Engineer: The target is a cupin type-2 domain-containing protein from Acetobacteraceae, and the starting design is an antibody Fv.

Target sequence: MSASRTLPPSARPFTRSAEAETTVITAVEGRPLPGPVRLRTLAVTPSMVFVETTFAPGVGSPPHSHADHDSIVYVVRGRMRVTIGGETWEAGPGDAFQHLPGVVHHMEALEETVTVEVKSPPVRTW

Starting heavy chain (HC) and light chain (LC): VH: EVQLQQSGAELVRPGASVKLSCTASGFTITDFLMHWVKQRPEQGLEWIGRIYPRSGRTRYAPKFQDKATITADTSSNTAYLQLSSLTSEDTAVYYCTRPTDNDPTNLGYWGQGTTLTVSS VL: DIQMTQTTSSLSASLGDRVTISCRASQDILGVLNWYQQKPDGTVKLLIYYADELESGVPSRFSGSGSGTDYSLTISNLEQEDIATYFCQQTWAENWTFGGGTKVEIK

Here is the predicted structure of the unmutated complex.
Amino acid sequence: MSASRTLPPSARPFTRSAEAETTVITAVEGRPLPGPVRLRTLAVTPSMVFVETTFAPGVGSPPHSHADHDSIVYVVRGRMRVTIGGETWEAGPGDAFQHLPGVVHHMEALEETVTVEVKSPPVRTW
Amino acid sequence: EVQLQQSGAELVRPGASVKLSCTASGFTITDFLMHWVKQRPEQGLEWIGRIYPRSGRTRYAPKFQDKATITADTSSNTAYLQLSSLTSEDTAVYYCTRPTDNDPTNLGYWGQGTTLTVSS
Amino acid sequence: DIQMTQTTSSLSASLGDRVTISCRASQDILGVLNWYQQKPDGTVKLLIYYADELESGVPSRFSGSGSGTDYSLTISNLEQEDIATYFCQQTWAENWTFGGGTKVEIK
């Protein structure tokens, strides 16, 4: 069930940014996004996946949750309103937050925002 | 077929502890949050807490923080609810539950319930 | 904690009636709300999740609506098998809470 969405490990231990594959995603965990999001898979190991995500202003994720992985998000640039388990923060560059199984989370970019995210185990949520 | 088979009715004395069990079939509990819910006779439902068996991580409603301990044994595909320092307020039916496959923030599958009676 | 209030504890209606059950949250829960049916024998069934998404196998006469703090469950054509108690539940916050329940009876 959950294993069917596991990403295969990267073939090499190094990824040049210009060579990372870009995907435009329109849904997360089966829930539609309010606008398209650009996602780049930077690395996959047997135990985790590392992605970079770019959000236009007003774009983010709807309230959603997951059961099969932990994730940690780090804001590279921009500003994002995040709500986790019913509590809200504004996250800027250098801030981090986590999405744990069964906890509803919600994000909205207040300006163009770039994040990086690690998921463990390495599952495709898009 | 997803099934949650709960242990049988319990009659216990005040001050004791009890451990209720919930054995799953049709899925591996490692992959799902497992929840416990309390219902006193003719009363509403109360969420007790949950466990994510893969990590052992738990979360409890505040009123159950010092009353309940939720554990899981992945080798037997069984979740447990231990209740301590029992009082008459603990007399209730206890359900184990699991989310649906599509969304982890609901209670889609329910066990048959275990009746606990605390009597002196 | 988020308090979930179902002000109507019981109601009576005739077969075929349109029945609406209300649920109010003490704060905005952004539509992260479930509805459950508990039959008289104690059997519990998920009906609706995310306020308005019908669970697989649930009859289409059930529907959910609402946003913010105010939500409702509607049974468009009440049937004998719908005699049950209906609970709302928020799962927006980490401390999950249920409404007090609304018992539906046939008069």

How does it sit?

Analyst: Mostly on target loops. HC L33, Y52 and R57 gather around target L100 and P101, with Y52 hydrogen bonding to the A67 backbone and R57 pairing with D70. HC P104 lies along target S65 to A67. LC W92 spreads across target P63, T83, G86, V104 and H106, while LC Y50 and E53 meet target R31. Numbering is sequential along each chain. All structures and outcomes here are computed, not measured.

Engineer: What does HC Y52R with LC W92T do?

Analyst: Computed binding stays about level, so the starting design remains the current lead. The arginine trades the hydrogen bond to target A67 for a salt bridge with D70. The threonine gives up the tryptophan's broad packing, while LC L30 picks up target T83 and H106. Gains and losses may cancel.

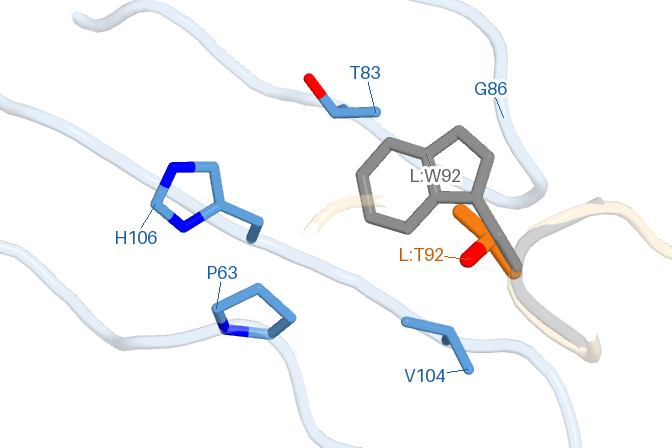
LC W92T beside target P63, T83, G86, V104 and H106, with the old side chain gray, the new one orange and the target blue. In every panel, a dashed line is a polar contact in that particular model; the description keeps to bonds found in a majority of the models.

Engineer: And LC Y50Q/E53H?

Analyst: That variant is far less likely to bind, by the model. It replaces both the ring lying against target R31 and the acid pairing with it. No reliable pose emerges, so new contacts are unknown.

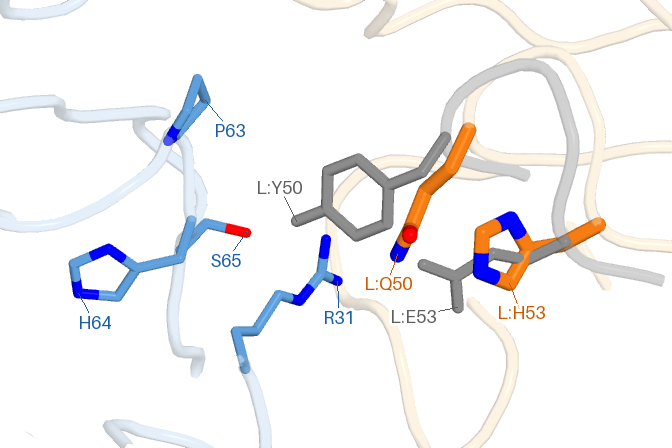
LC Y50Q/E53H with target R31, P63, H64 and S65.

Engineer: What about HC Y52K?

Analyst: It is expected to help, and becomes the current lead. The contacts don't show why: the lysine only grazes target A67, losing the tyrosine's hydrogen bond and its packing on P101, and HC L33 and R57 lose packing too.

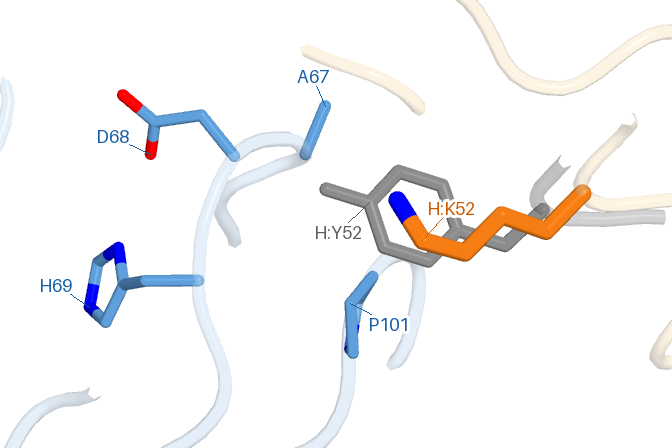
HC Y52K with target A67, D68, H69 and P101.

Engineer: Suppose we add HC T105S and LC Y50R.

Analyst: Computed binding drops sharply, with no dependable pose. HC T105 only brushes the target in the current lead, whereas LC Y50 rests against target R31. An arginine there could repel R31, though the two mutations aren't separated.

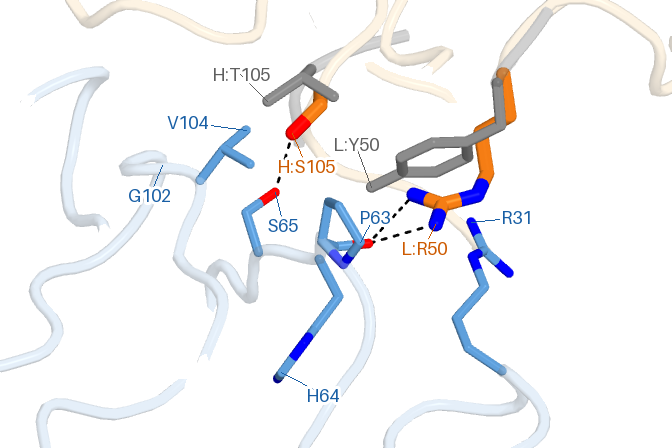
LC Y50R and HC T105S with target R31, P63, H64, S65, G102 and V104.

Engineer: How does LC Y50S/E94R fare?

Analyst: The modelled interaction gets much weaker, and its placement is uncertain. Serine removes the ring from target R31. Arginine reverses the charge of LC E94, which lies against target V103 and makes a backbone hydrogen bond with G85. Either could be responsible.

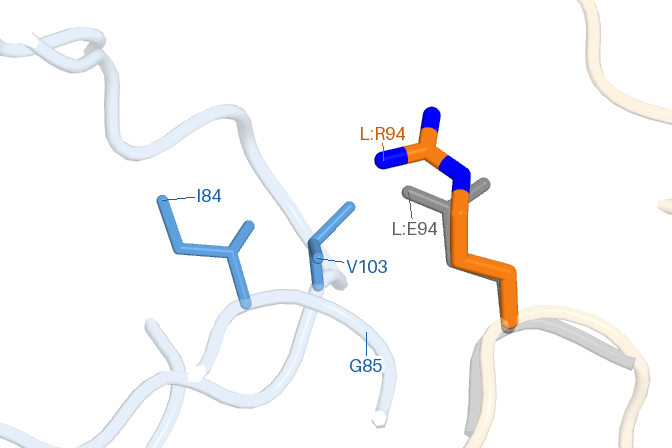
LC E94R with target I84, G85 and V103.

Engineer: And LC W92N alone?

Analyst: It is expected to hurt. Asparagine keeps the backbone hydrogen bond to target G86 but loses the ring's packing. LC L30 reaches target T83 and LC E53 regains its salt bridge with R31, yet these apparently don't make up for putting a small polar group on this patch.

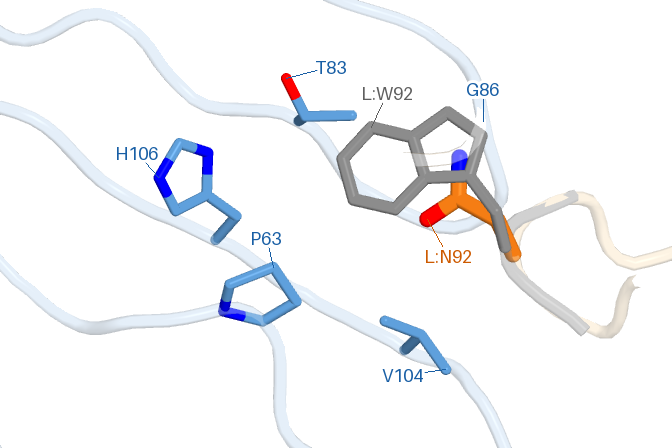
LC W92N with target P63, T83, G86, V104 and H106.

Engineer: What happens with HC L33F/T100S?

Analyst: Computed binding goes up, and both mutations join the current lead. The leucine only skims target P101 and G102, while phenylalanine settles against them; proline and glycine offer good surfaces for a flat ring. HC R50 gains a hydrogen bond to the target G102 backbone, and HC T105 one to S65. HC position 100 makes no steady contact either way, so F33 is the likelier contributor, but it isn't tested alone.

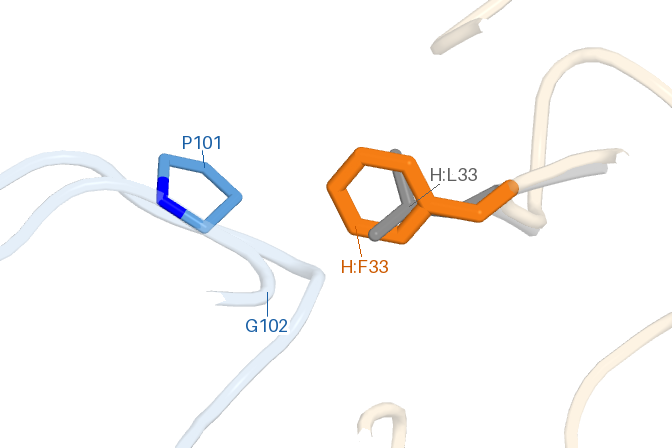
HC L33F with target P101 and G102.

Engineer: How about LC V32L?

Analyst: By the model, binding becomes far less likely, and no convincing pose is found. The valine nestles against target P63 and V104. Leucine is also hydrophobic but longer, which suggests a space with little room to spare.

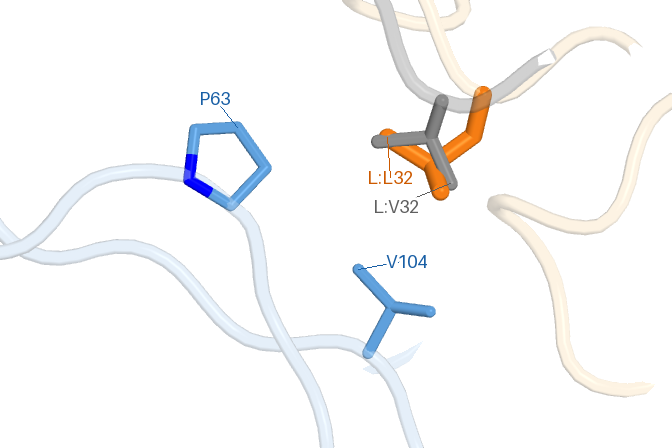
LC V32L with target P63 and V104.

Engineer: And LC L30Y/W92R?

Analyst: That pair is expected to hurt badly, and yields no trustworthy pose. Both original residues lie against target P63 and H106. Added bulk at 30 or a charge at 92 could disrupt that shared packing.

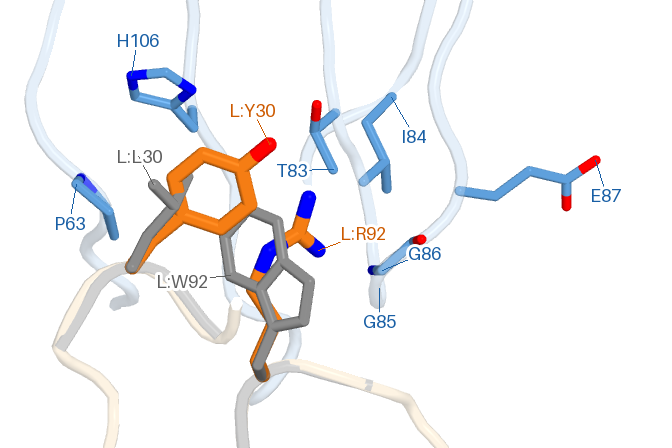
LC L30Y/W92R, laid onto the earlier design's pose, with target P63, T83 to E87 and H106.

Engineer: What does LC W92Y give?

Analyst: A stronger modelled interaction, so it is carried forward. Tyrosine covers less than tryptophan and loses the backbone hydrogen bond to target G86, but still rests on G86 and H106 and adds a hydrogen bond to H106. The salt bridge from LC E53 to target R31 also returns. The smaller ring may simply fit better.

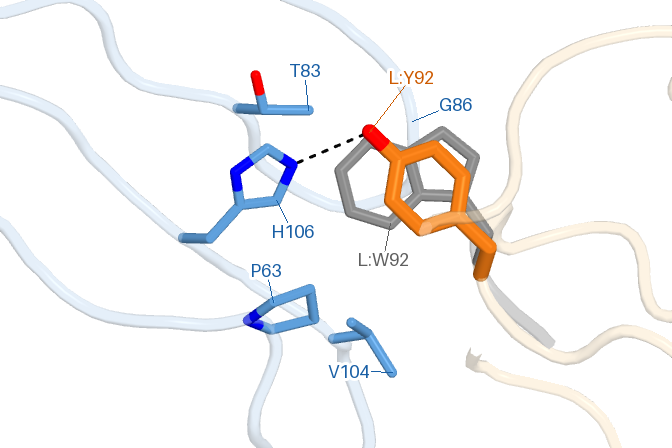
LC W92Y with target P63, T83, G86, V104 and H106.

Engineer: What about HC P104R?

Analyst: Computed binding goes down. Proline fits along target S65, H66 and A67, while arginine hardly reaches S65. HC F33 and N102 pick up target A67, but contacts with G102 and the R31 salt bridge are lost. Proline's rigidity may help hold CDR-H3 in shape.

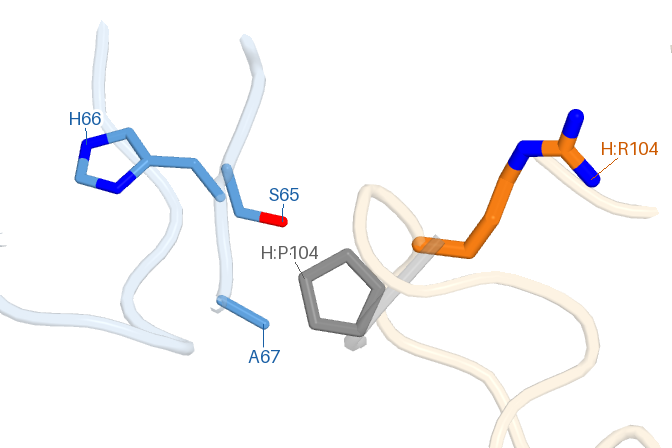
HC P104R with target S65, H66 and A67.

Engineer: And restoring the tyrosine, HC K52Y, together with LC A93G?

Analyst: The modelled interaction is much weaker. In the current lead, the lysine now hydrogen bonds to the target A67 backbone and lies against P101. Tyrosine keeps that bond but packs against A67 instead, and HC R50 loses its bond to target G102. LC position 93 only grazes target G85 and G86 either way, though glycine could loosen the loop. The result agrees with the earlier preference for lysine, without isolating it.

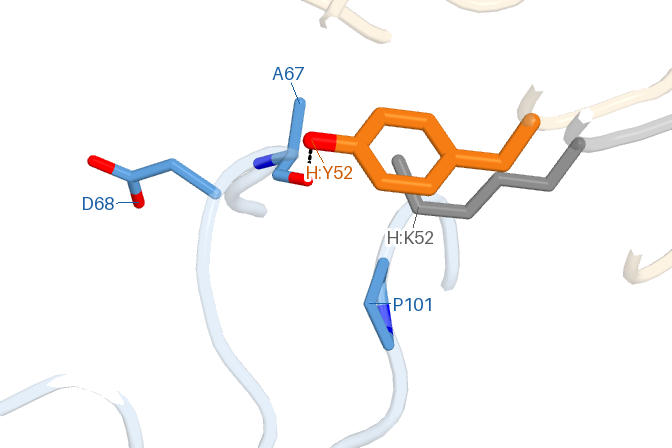
HC K52Y with target A67, D68 and P101.

Engineer: How does LC E53N do?

Analyst: Computed binding hardly moves, and the current lead stays. Asparagine loses the salt bridge to target R31 and makes no lasting contact, so that ion pair appears dispensable.

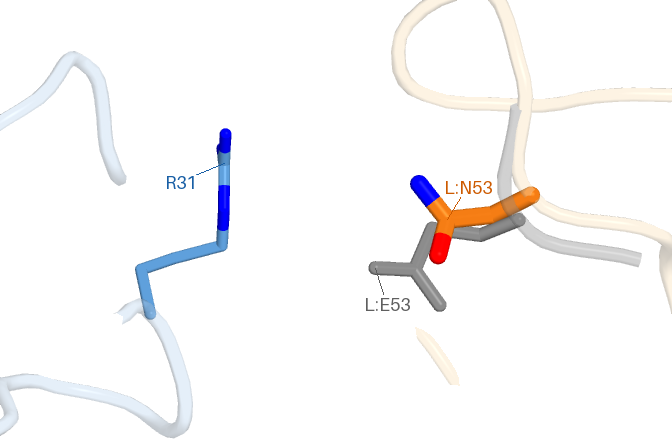
LC E53N with target R31.

Engineer: And LC Y92I?

Analyst: It is about as likely to bind, by the model, so tyrosine stays. Isoleucine loses the ring's packing and the hydrogen bond to target H106, but makes a backbone bond with G86. LC E94 loses its bond to target G85, while LC L30 gains T83 and HC F33 gains A67. Neither the ring nor the H106 bond seems essential.

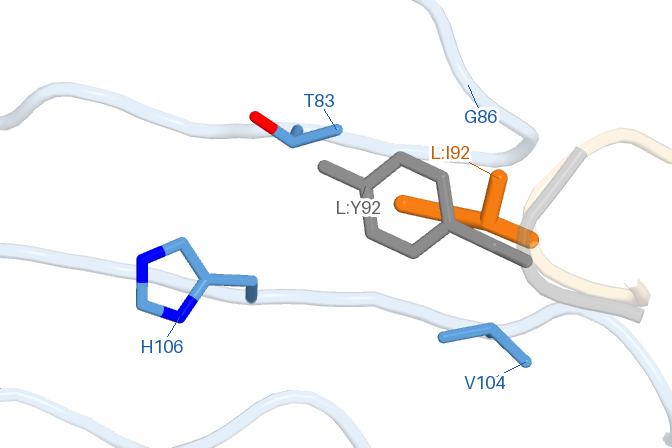
LC Y92I with target T83, G86, V104 and H106.

Engineer: What does LC Y50E do?

Analyst: It is expected to hurt. Glutamate still lies against target R31 and adds a salt bridge, while HC T105 loses its packing on target G102. An aromatic face may suit this arginine better than a charge that is costly to strip of water.

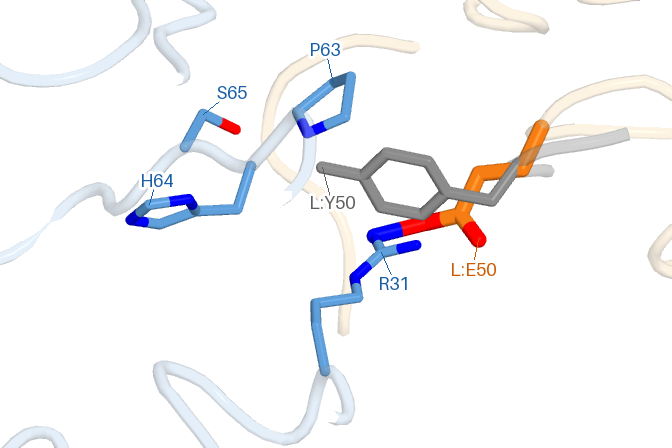
LC Y50E with target R31, P63, H64 and S65.

Engineer: Which design comes out best overall?

Analyst: The one carrying HC L33F/Y52K/T100S and LC W92Y. By the model it is far more likely to bind than the start, and its interface is predicted with moderate confidence.

Final sequences: VH: EVQLQQSGAELVRPGASVKLSCTASGFTITDFFMHWVKQRPEQGLEWIGRIKPRSGRTRYAPKFQDKATITADTSSNTAYLQLSSLTSEDTAVYYCTRPSDNDPTNLGYWGQGTTLTVSS VL: DIQMTQTTSSLSASLGDRVTISCRASQDILGVLNWYQQKPDGTVKLLIYYADELESGVPSRFSGSGSGTDYSLTISNLEQEDIATYFCQQTYAENWTFGGGTKVEIK

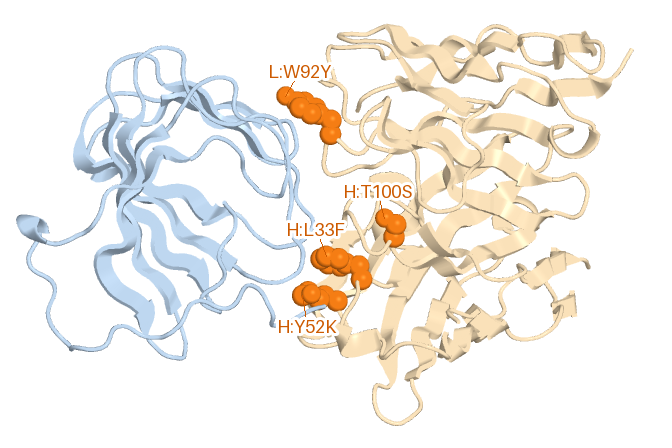
The whole final complex, with the target pale blue, the binder pale orange and side chains that differ from the start as orange spheres.

Engineer: So what does this target want from a binder?

Analyst: The predictions favor close packing against its loops. Around target A67, P101 and G102, they favor lysine at HC 52 and probably phenylalanine at HC 33, with HC R50 bonding to the G102 backbone. They prefer proline to arginine at HC 104, along target S65 to A67, and compact valine at LC 32, against target P63 and V104. LC 92, by target G86 and H106, does best with tyrosine or isoleucine. Target R31 is best met by tyrosine at LC 50: every variant replacing it lowers computed binding, whereas the acid at LC 53 seems optional.

The predictions argue against lengthening LC 32, putting asparagine or possibly arginine at LC 92, and trading the LC 50 ring for a salt bridge.